Student: The target is the ABM domain of SchA from Streptomyces halstedii: VRVVLMLDIRDGTQAEVLDAYERMSDRVAAVPGHISDQLCQSLENPTQWLITSEWESAPEFLAWANSEEHLEMVRPLEPYVRGTHSMRYSVL

The starting nanobody is: QLQLVESGGGLVQAGGSLRLSCTASGSVEEMGWFRQGPGKEREFVAYIYIESGSKYYADSVKGRFTISRDNAKNTLYLQMNSLKSEDTAVYYCAARDPSKFGLSVWGKGTRVTVSS

Here is the predicted structure of the unmutated complex.
């Protein structure tokens, strides 16, 4: 399963977002079913970012994404994010 | 402000069935059921993406539980069949606020006890 999380980031918060992502990425690497992740910024619109990740299954992703550990990781980001949109894809 | 209210919990014999309900006070796009058994961490049970209708289940409940939604009533259901003692838990309904990460709105929970 590939997950794409699109993010609308407030101007002037890039450093805070990058720092929080780096800490989250280190911790998520140990989560059951996690394969990879990557943070990307739009070349066309600097406030439009995405996190793309690959997981062995949707249940494993959903268990982590809705865990207390995940919520603690993302709480520092919440003031800097205006909106999110998440999509999931089968890997063919 | 989005609110979720669960109902339908109770005491049931092993092998029995229950249907849980969760009514949302506003529009939601993603909802799920989670549970916390005695002395255990909260765990995923079932999840639905409302726009696509895609549904996901934990392996421990697959084939026994069914998640569904009544869009007109803005109500989420969990039909639990062939209940086992290990299904004893407080069951929580949750919904995603798209302006935040993860499921950010949670109900108070409804207790399900499965006796032998």
């Amino acid at each position: 399963v590939r997950v794409v999380l699109m993010l609308d980031i407030r101007d002037g918060t890039q450093a805070e977002v990058l720092d929080a992502y780096e800490r989250m990425s280190d911790r998520v690497a140990a989560v059951p079913g996690h394969i990879s992740d990557q943070l990307c910024q739009s070349l066309e619109n600097p406030t439009q970012w995405l996190i793309t990740s690959e997981w062995e299954s949707a249940p494993e992703f959903l268990a982590w994404a809705n865990s207390e550990e995940h919520l603690e990781m993302v709480r520092p980001l919440e003031p800097y994010v205006r909106g999110t949109h998440s999509m999931r894809y089968s890997v063919l | 402000q989005l609110q979720l209210v669960e109902s339908g919990g109770g005491l049931v014999q092993a092998g029995g069935s229950l249907r849980l309900s969760c009514t949302a006070s506003g529009s939601v796009e993603e909802m799920g059921w989670f549970r916390q058994g005695p002395g255990k961490e909260r765990e995923f049970v079932a999840y639905i993406y409302i726009e696509s209708g895609s549904k996901y289940y934990a392996d421990s409940v697959k084939g026994r539980f069914t998640i569904s939604r009544d869009n007109a009533k803005n109500t989420l259901y969990l039909q639990m069949n062939s209940l086992k003692s290990e299904d004893t838990a407080v069951y929580y309904c949750a919904a995603r606020d798209p302006s935040k990460f993860g499921l950010s709105v949670w109900g108070k929970g409804t207790r399900v006890t499965v006796s032998s």

How does it sit on the target?

Tutor: It has no reliable placement. All structures and outcomes here come from computer predictions assessed at the interface, not from measurements. Residues are numbered sequentially along each chain, without an antibody scheme.

Student: Take Met31→Glu, Arg96→Tyr and Ser104→Thr in the binder, with no established contacts. Any predicted binding penalty?

Tutor: Yes, a penalty. The placement stays uncertain, so contacts cannot explain it. The start remains our working design.

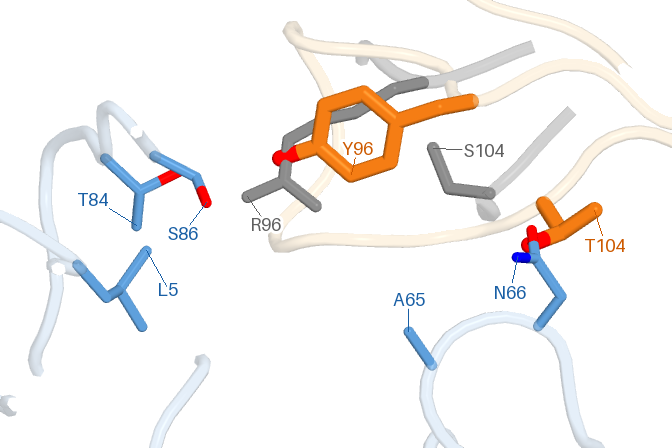
Arg96→Tyr and Ser104→Thr, old side chains gray and new orange, with target Ala65, Asn66 and Thr84 in blue. Here and below, any dashes link polar atoms that lie close in one sampled model; the text goes by what most predictions agree on, which may be fewer bonds.

Student: Is Gly102→Thr, also without known partners, expected to raise or lower affinity?

Tutor: Neither is expected. The binder is still unplaced, and glycine stays.

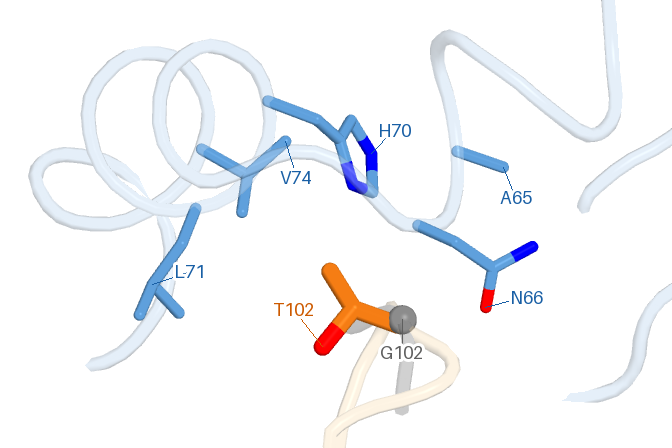
Gly102→Thr with target Asn66, His70 and Leu71.

Student: Does Tyr47→Ile retain, exceed or fall short of the working design's predicted binding?

Tutor: It roughly retains it, with no dependable contacts before or after. The change is dropped.

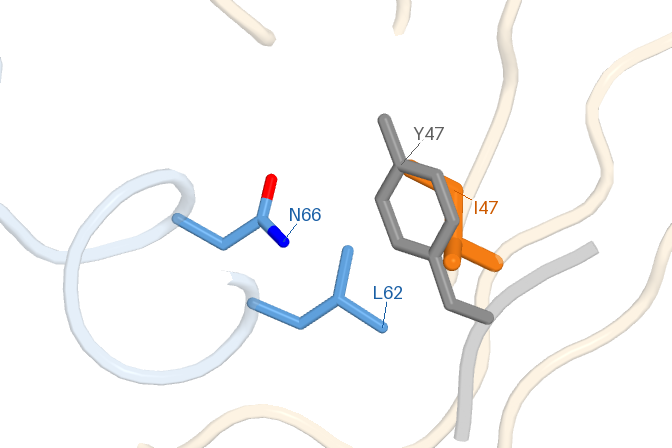
Tyr47→Ile with target Leu62 and Asn66.

Student: Any predicted penalty from enlarging a ring with Tyr49→Trp?

Tutor: None, and no bonus either. Neither ring has an identifiable partner, and tyrosine stays.

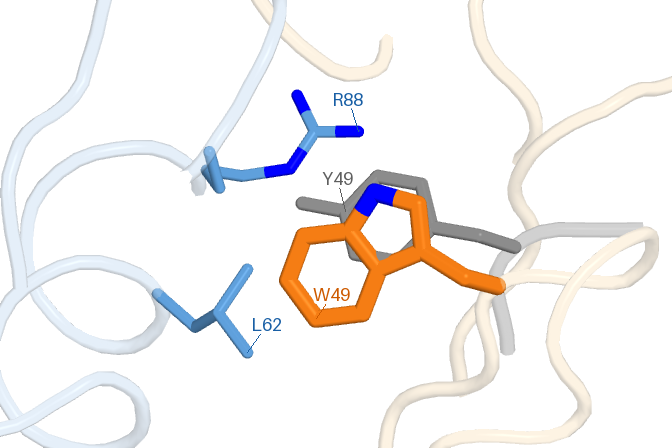
Tyr49→Trp with target Leu62 and Arg88.

Student: Should Tyr47→Asn, Ser99→Tyr and Phe101→Met together strengthen or weaken binding?

Tutor: Predicted binding is about the same, and the pose remains unresolved. None is kept.

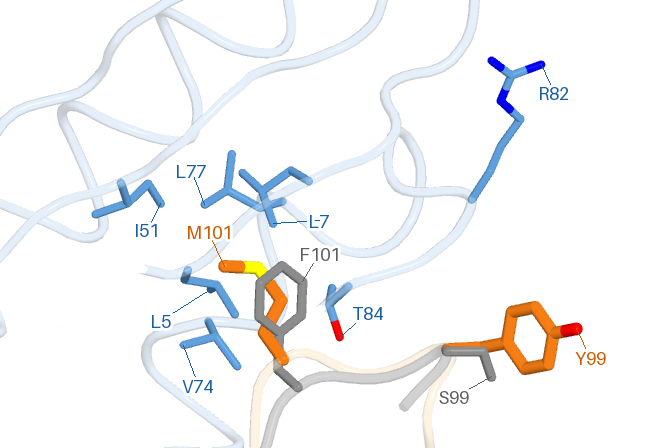
Phe101→Met and Ser99→Tyr with target Leu5, Val74 and Arg82.

Student: Does Pro98→Gln, again with no contacts to go on, match, exceed or trail the working design?

Tutor: It far exceeds it in predicted binding and becomes the working design. A credible pose appears, yet Gln98 makes no consistent target contact. Proline restricts the backbone and lacks an amide hydrogen, so replacing it may let the loop present its neighbors to the target.

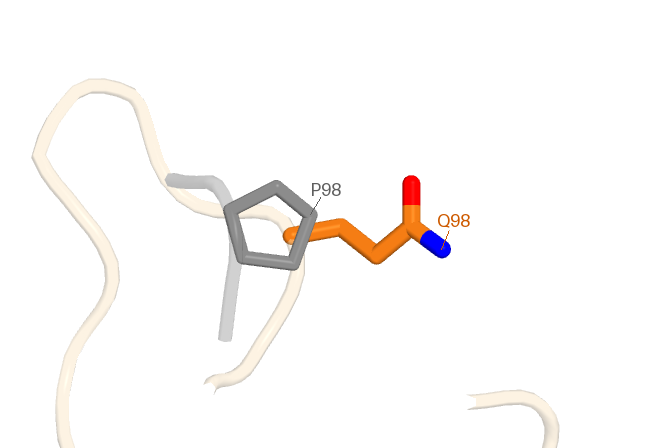
Pro98→Gln, with the old binder overlaid on the new pose and no target residue near enough to draw.

Student: In that pose, Tyr49 touches target Leu62 and hydrogen-bonds to Arg88. Lys100 hydrogen-bonds to the backbone of target Glu78 and Val81. Phe101 nestles among target Leu5, Val74, Leu77, Glu78, Val81 and Thr84. Any penalty from Tyr49→Phe, Lys100→Leu and Phe101→Leu?

Tutor: Yes, a predicted penalty, so the set is dropped. Those hydrogen bonds disappear, and Leu101 packs only against target Val74, though its backbone bonds to Thr84. This variant alone cannot assign blame.

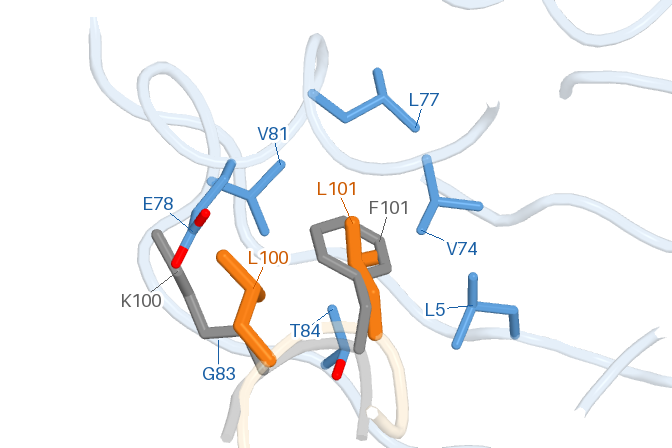
Phe101→Leu and Lys100→Leu with target Val74, Glu78, Val81 and Thr84.

Student: Is Phe101→Leu alone, in that mostly hydrophobic pocket, expected to enhance or reduce affinity?

Tutor: To reduce it greatly, so phenylalanine stays. Leu101 keeps most partners but misses target Leu5. Elsewhere, binder Tyr56 leaves target Ala58 and Leu62, while Gln98 reaches target Thr84 and Ser86. The smaller side chain probably underfills the pocket and lets the binder shift.

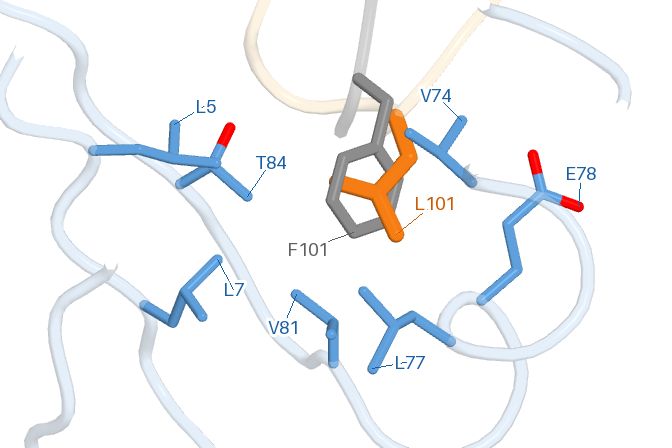
Phe101→Leu with target Leu5, Leu7, Val74 and Leu77.

Student: Now combine Tyr49→Phe and Lys100→Leu with Ser104→Thr, where serine hydrogen-bonds to target Asn66. Does predicted binding hold, rise or fall?

Tutor: It rises, and all three join the working design. Phe49 rests against target Leu62 and Arg88. Leu100 lies along target Glu78, Val81, Gly83 and Thr84, preserving a hydrogen bond from its own backbone to Thr84. Thr104 keeps the bond to target Asn66, although binder Trp106 loses touch there. The tyrosine hydroxyl and lysine amine seem dispensable, but no single change can take the credit.

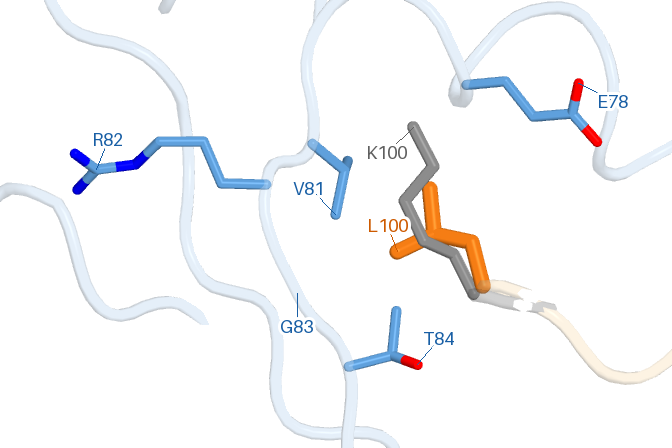
Lys100→Leu with target Glu78, Val81, Gly83 and Thr84.

Student: With Phe101 still in its pocket, is there any penalty from Phe101→Leu in this background?

Tutor: Yes, binding is predicted to weaken, and the change is dropped. Leu101 touches only target Thr84, and binder Arg96 loses target Ala65. Hydrophobicity alone seems insufficient without the ring's size and shape.

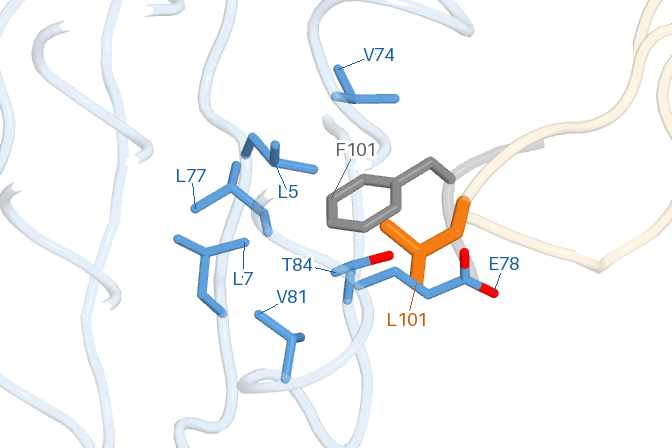
Phe101→Leu with target Leu5, Val74, Val81 and Thr84.

Student: Phe49 lies against target Leu62 and Arg88. Is Phe49→Glu expected to enhance or reduce affinity?

Tutor: It is expected to enhance it, and is carried forward. Glu49 gives up target Leu62 but forms a salt bridge with Arg88, on a strand. Binder Phe34 gains target Ala63, while Tyr47 and Arg96 gain packing against target Asn66. Pairing with arginine's positive charge probably outweighs the lost hydrophobic contact.

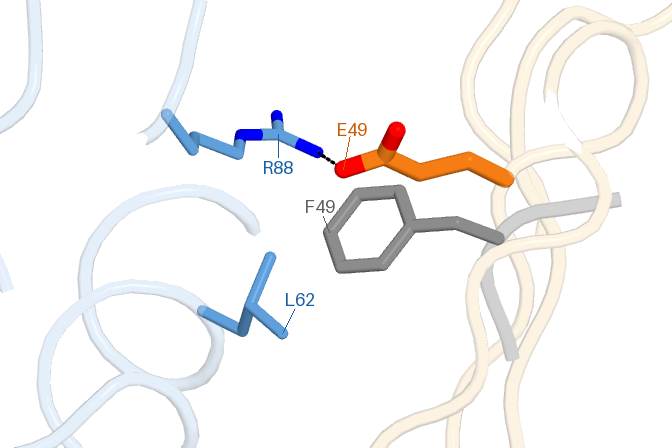
Phe49→Glu with target Leu62 and Arg88.

Student: Glu30 also pairs with target Arg88, Phe101's pocket now includes target Leu7, and Leu103 touches target Leu71. Do Glu30→Tyr, Phe101→Trp and Leu103→Ile together match, exceed or fall short of the working design?

Tutor: They fall far short in predicted binding and are discarded. No trustworthy pose remains. Removing a charge or overfilling the pocket could be responsible, but the effects cannot be separated.

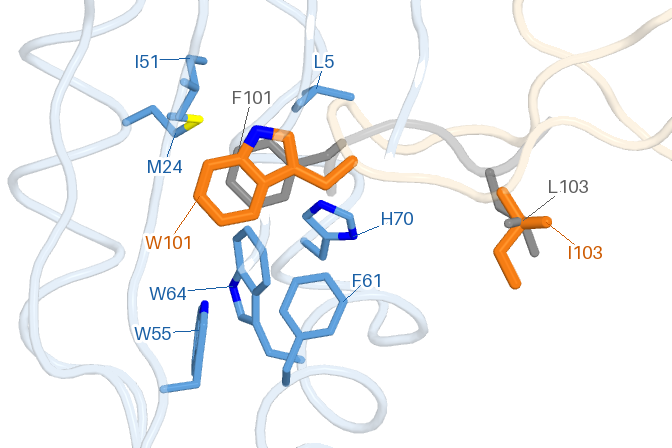
Phe101→Trp and Leu103→Ile, old binder overlaid on the new pose, with target Leu5, Trp55, Phe61 and Trp64.

Student: Tyr47 leans on target Leu62 and hydrogen-bonds to Asn66, both helical residues. Any penalty from Tyr47→Thr?

Tutor: A large predicted one, so tyrosine stays. The placement becomes uncertain, perhaps because threonine is too short to span those partners. Earlier replacements here probably looked harmless because there was no settled interface to lose.

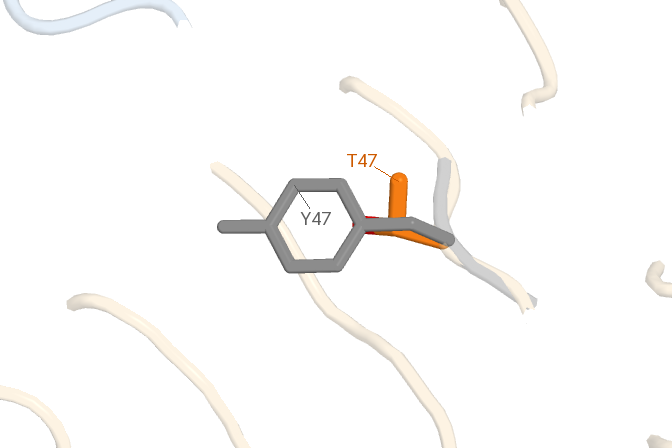
Tyr47→Thr, old binder overlaid on the new pose, with no target residue within drawing range.

Student: Thr104 touches and hydrogen-bonds to target Asn66. Should Thr104→Trp raise or lower affinity?

Tutor: It is expected to lower it sharply, and threonine stays. The binder loses its defined pose. Serine and threonine both offer a small hydroxyl group here, whereas tryptophan lacks one and may crowd the helix.

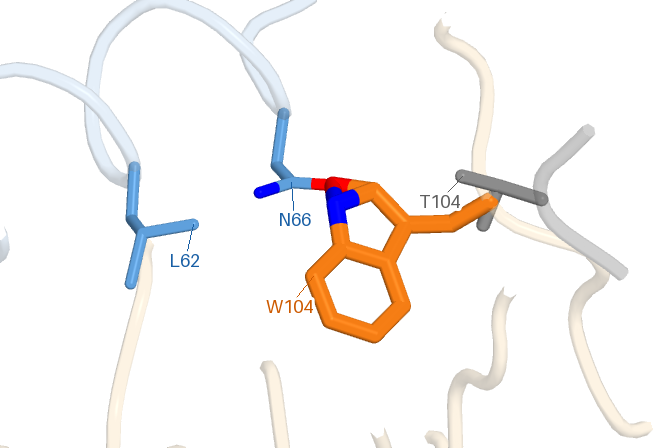
Thr104→Trp, old binder overlaid on the new pose, with target Leu62 and Asn66.

Student: Phe101→Thr replaces the ring that reaches target Leu5 and Leu7. Does it retain, exceed or fall short of the working design's modelled binding?

Tutor: It falls short and is dropped. Thr101 touches target Leu71 and hydrogen-bonds to Glu78, leaving the other pocket residues behind. That polar bond apparently cannot repay the lost packing.

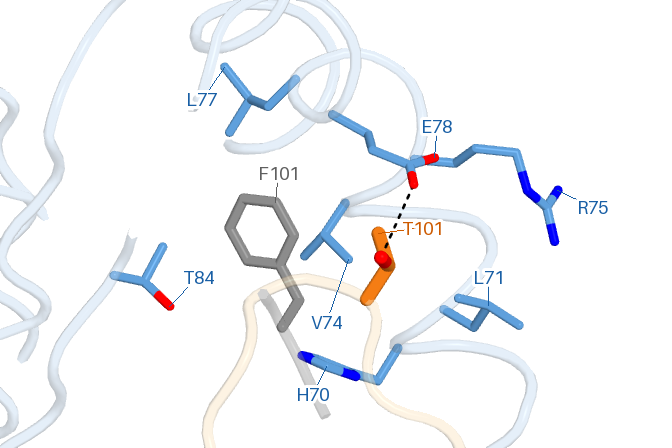
Phe101→Thr with target Leu71, Val74, Leu77 and Glu78.

Student: Gly102 only grazes target His70. Any penalty from Gly102→Tyr?

Tutor: Yes, a large predicted penalty, so glycine stays. Tyr102 meets target Thr84, His85 and Ser86, but binder Phe34, Arg96 and Leu100 lose target Ala63, Asn66 and Gly83, respectively. Accommodating the ring probably disturbs the seated binder, a cost the earlier threonine could not reveal in an unplaced one.

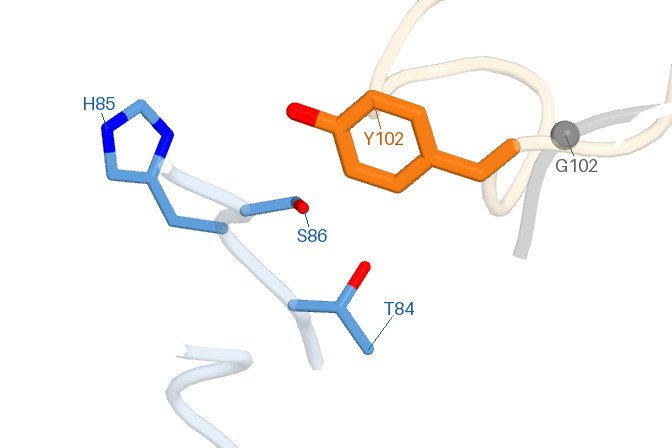
Gly102→Tyr with target Thr84, His85 and Ser86.

Student: Glu30 and Glu49 both pair with target Arg88. Binder Arg96 sits near that same positive charge and touches target Ala65 and Asn66. Are Glu30→Trp, Glu49→Gln and Arg96→Gln expected to enhance or reduce affinity?

Tutor: To reduce it greatly, so none is kept. The pose is no longer dependable. Losing both salt bridges plausibly outweighs any relief from repulsion, though no change is isolated.

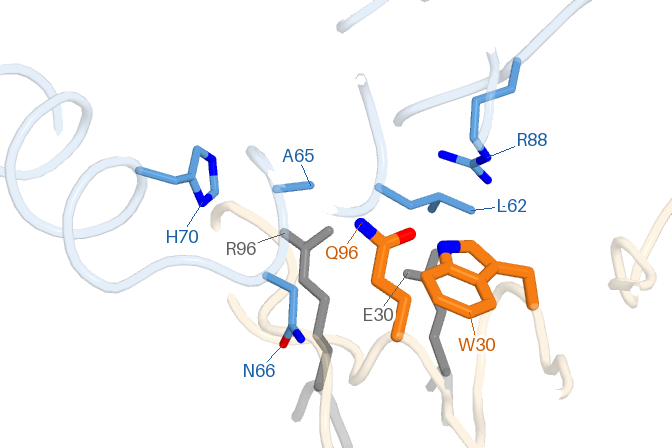
Arg96→Gln and Glu30→Trp with target Ala65, Asn66 and Arg88.

Student: Which design comes out best overall?

Tutor: The one carrying Tyr49→Glu, Pro98→Gln, Lys100→Leu and Ser104→Thr: QLQLVESGGGLVQAGGSLRLSCTASGSVEEMGWFRQGPGKEREFVAYIEIESGSKYYADSVKGRFTISRDNAKNTLYLQMNSLKSEDTAVYYCAARDQSLFGLTVWGKGTRVTVSS

Its interface is confidently modelled, and its predicted binding is far better than the start's.

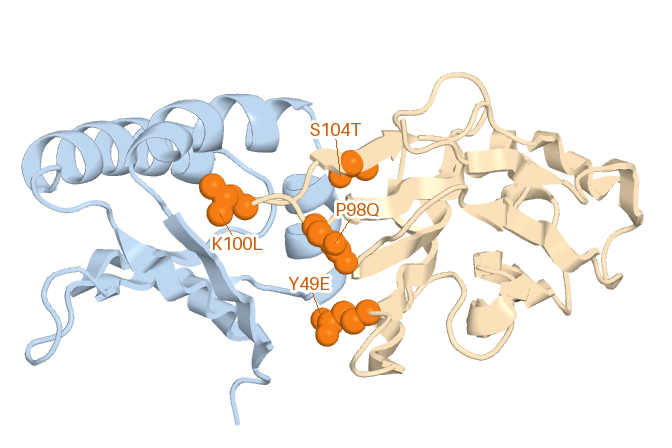
The whole final complex, target pale blue and binder pale orange, with side chains that differ from the start as orange spheres.

Student: What does this target want from a binder?

Tutor: The predictions favor Phe101 in the hydrophobic pocket lined by target Leu5, Leu7, Val74, Leu77 and Val81, with Leu100's backbone bonded to target Thr84. They favor negative charge facing target Arg88, supplied by Glu49 and Glu30, although only Glu49 is tested alone. Around target Leu62 and Asn66, they favor Tyr47's long aromatic reach and a small hydroxyl side chain at binder position 104.

In the binder's loop, they favor glutamine over proline at 98 and keeping glycine at 102. They argue against shrinking 47 or 101, putting bulky rings at 102 or 104, and probably against removing both acids.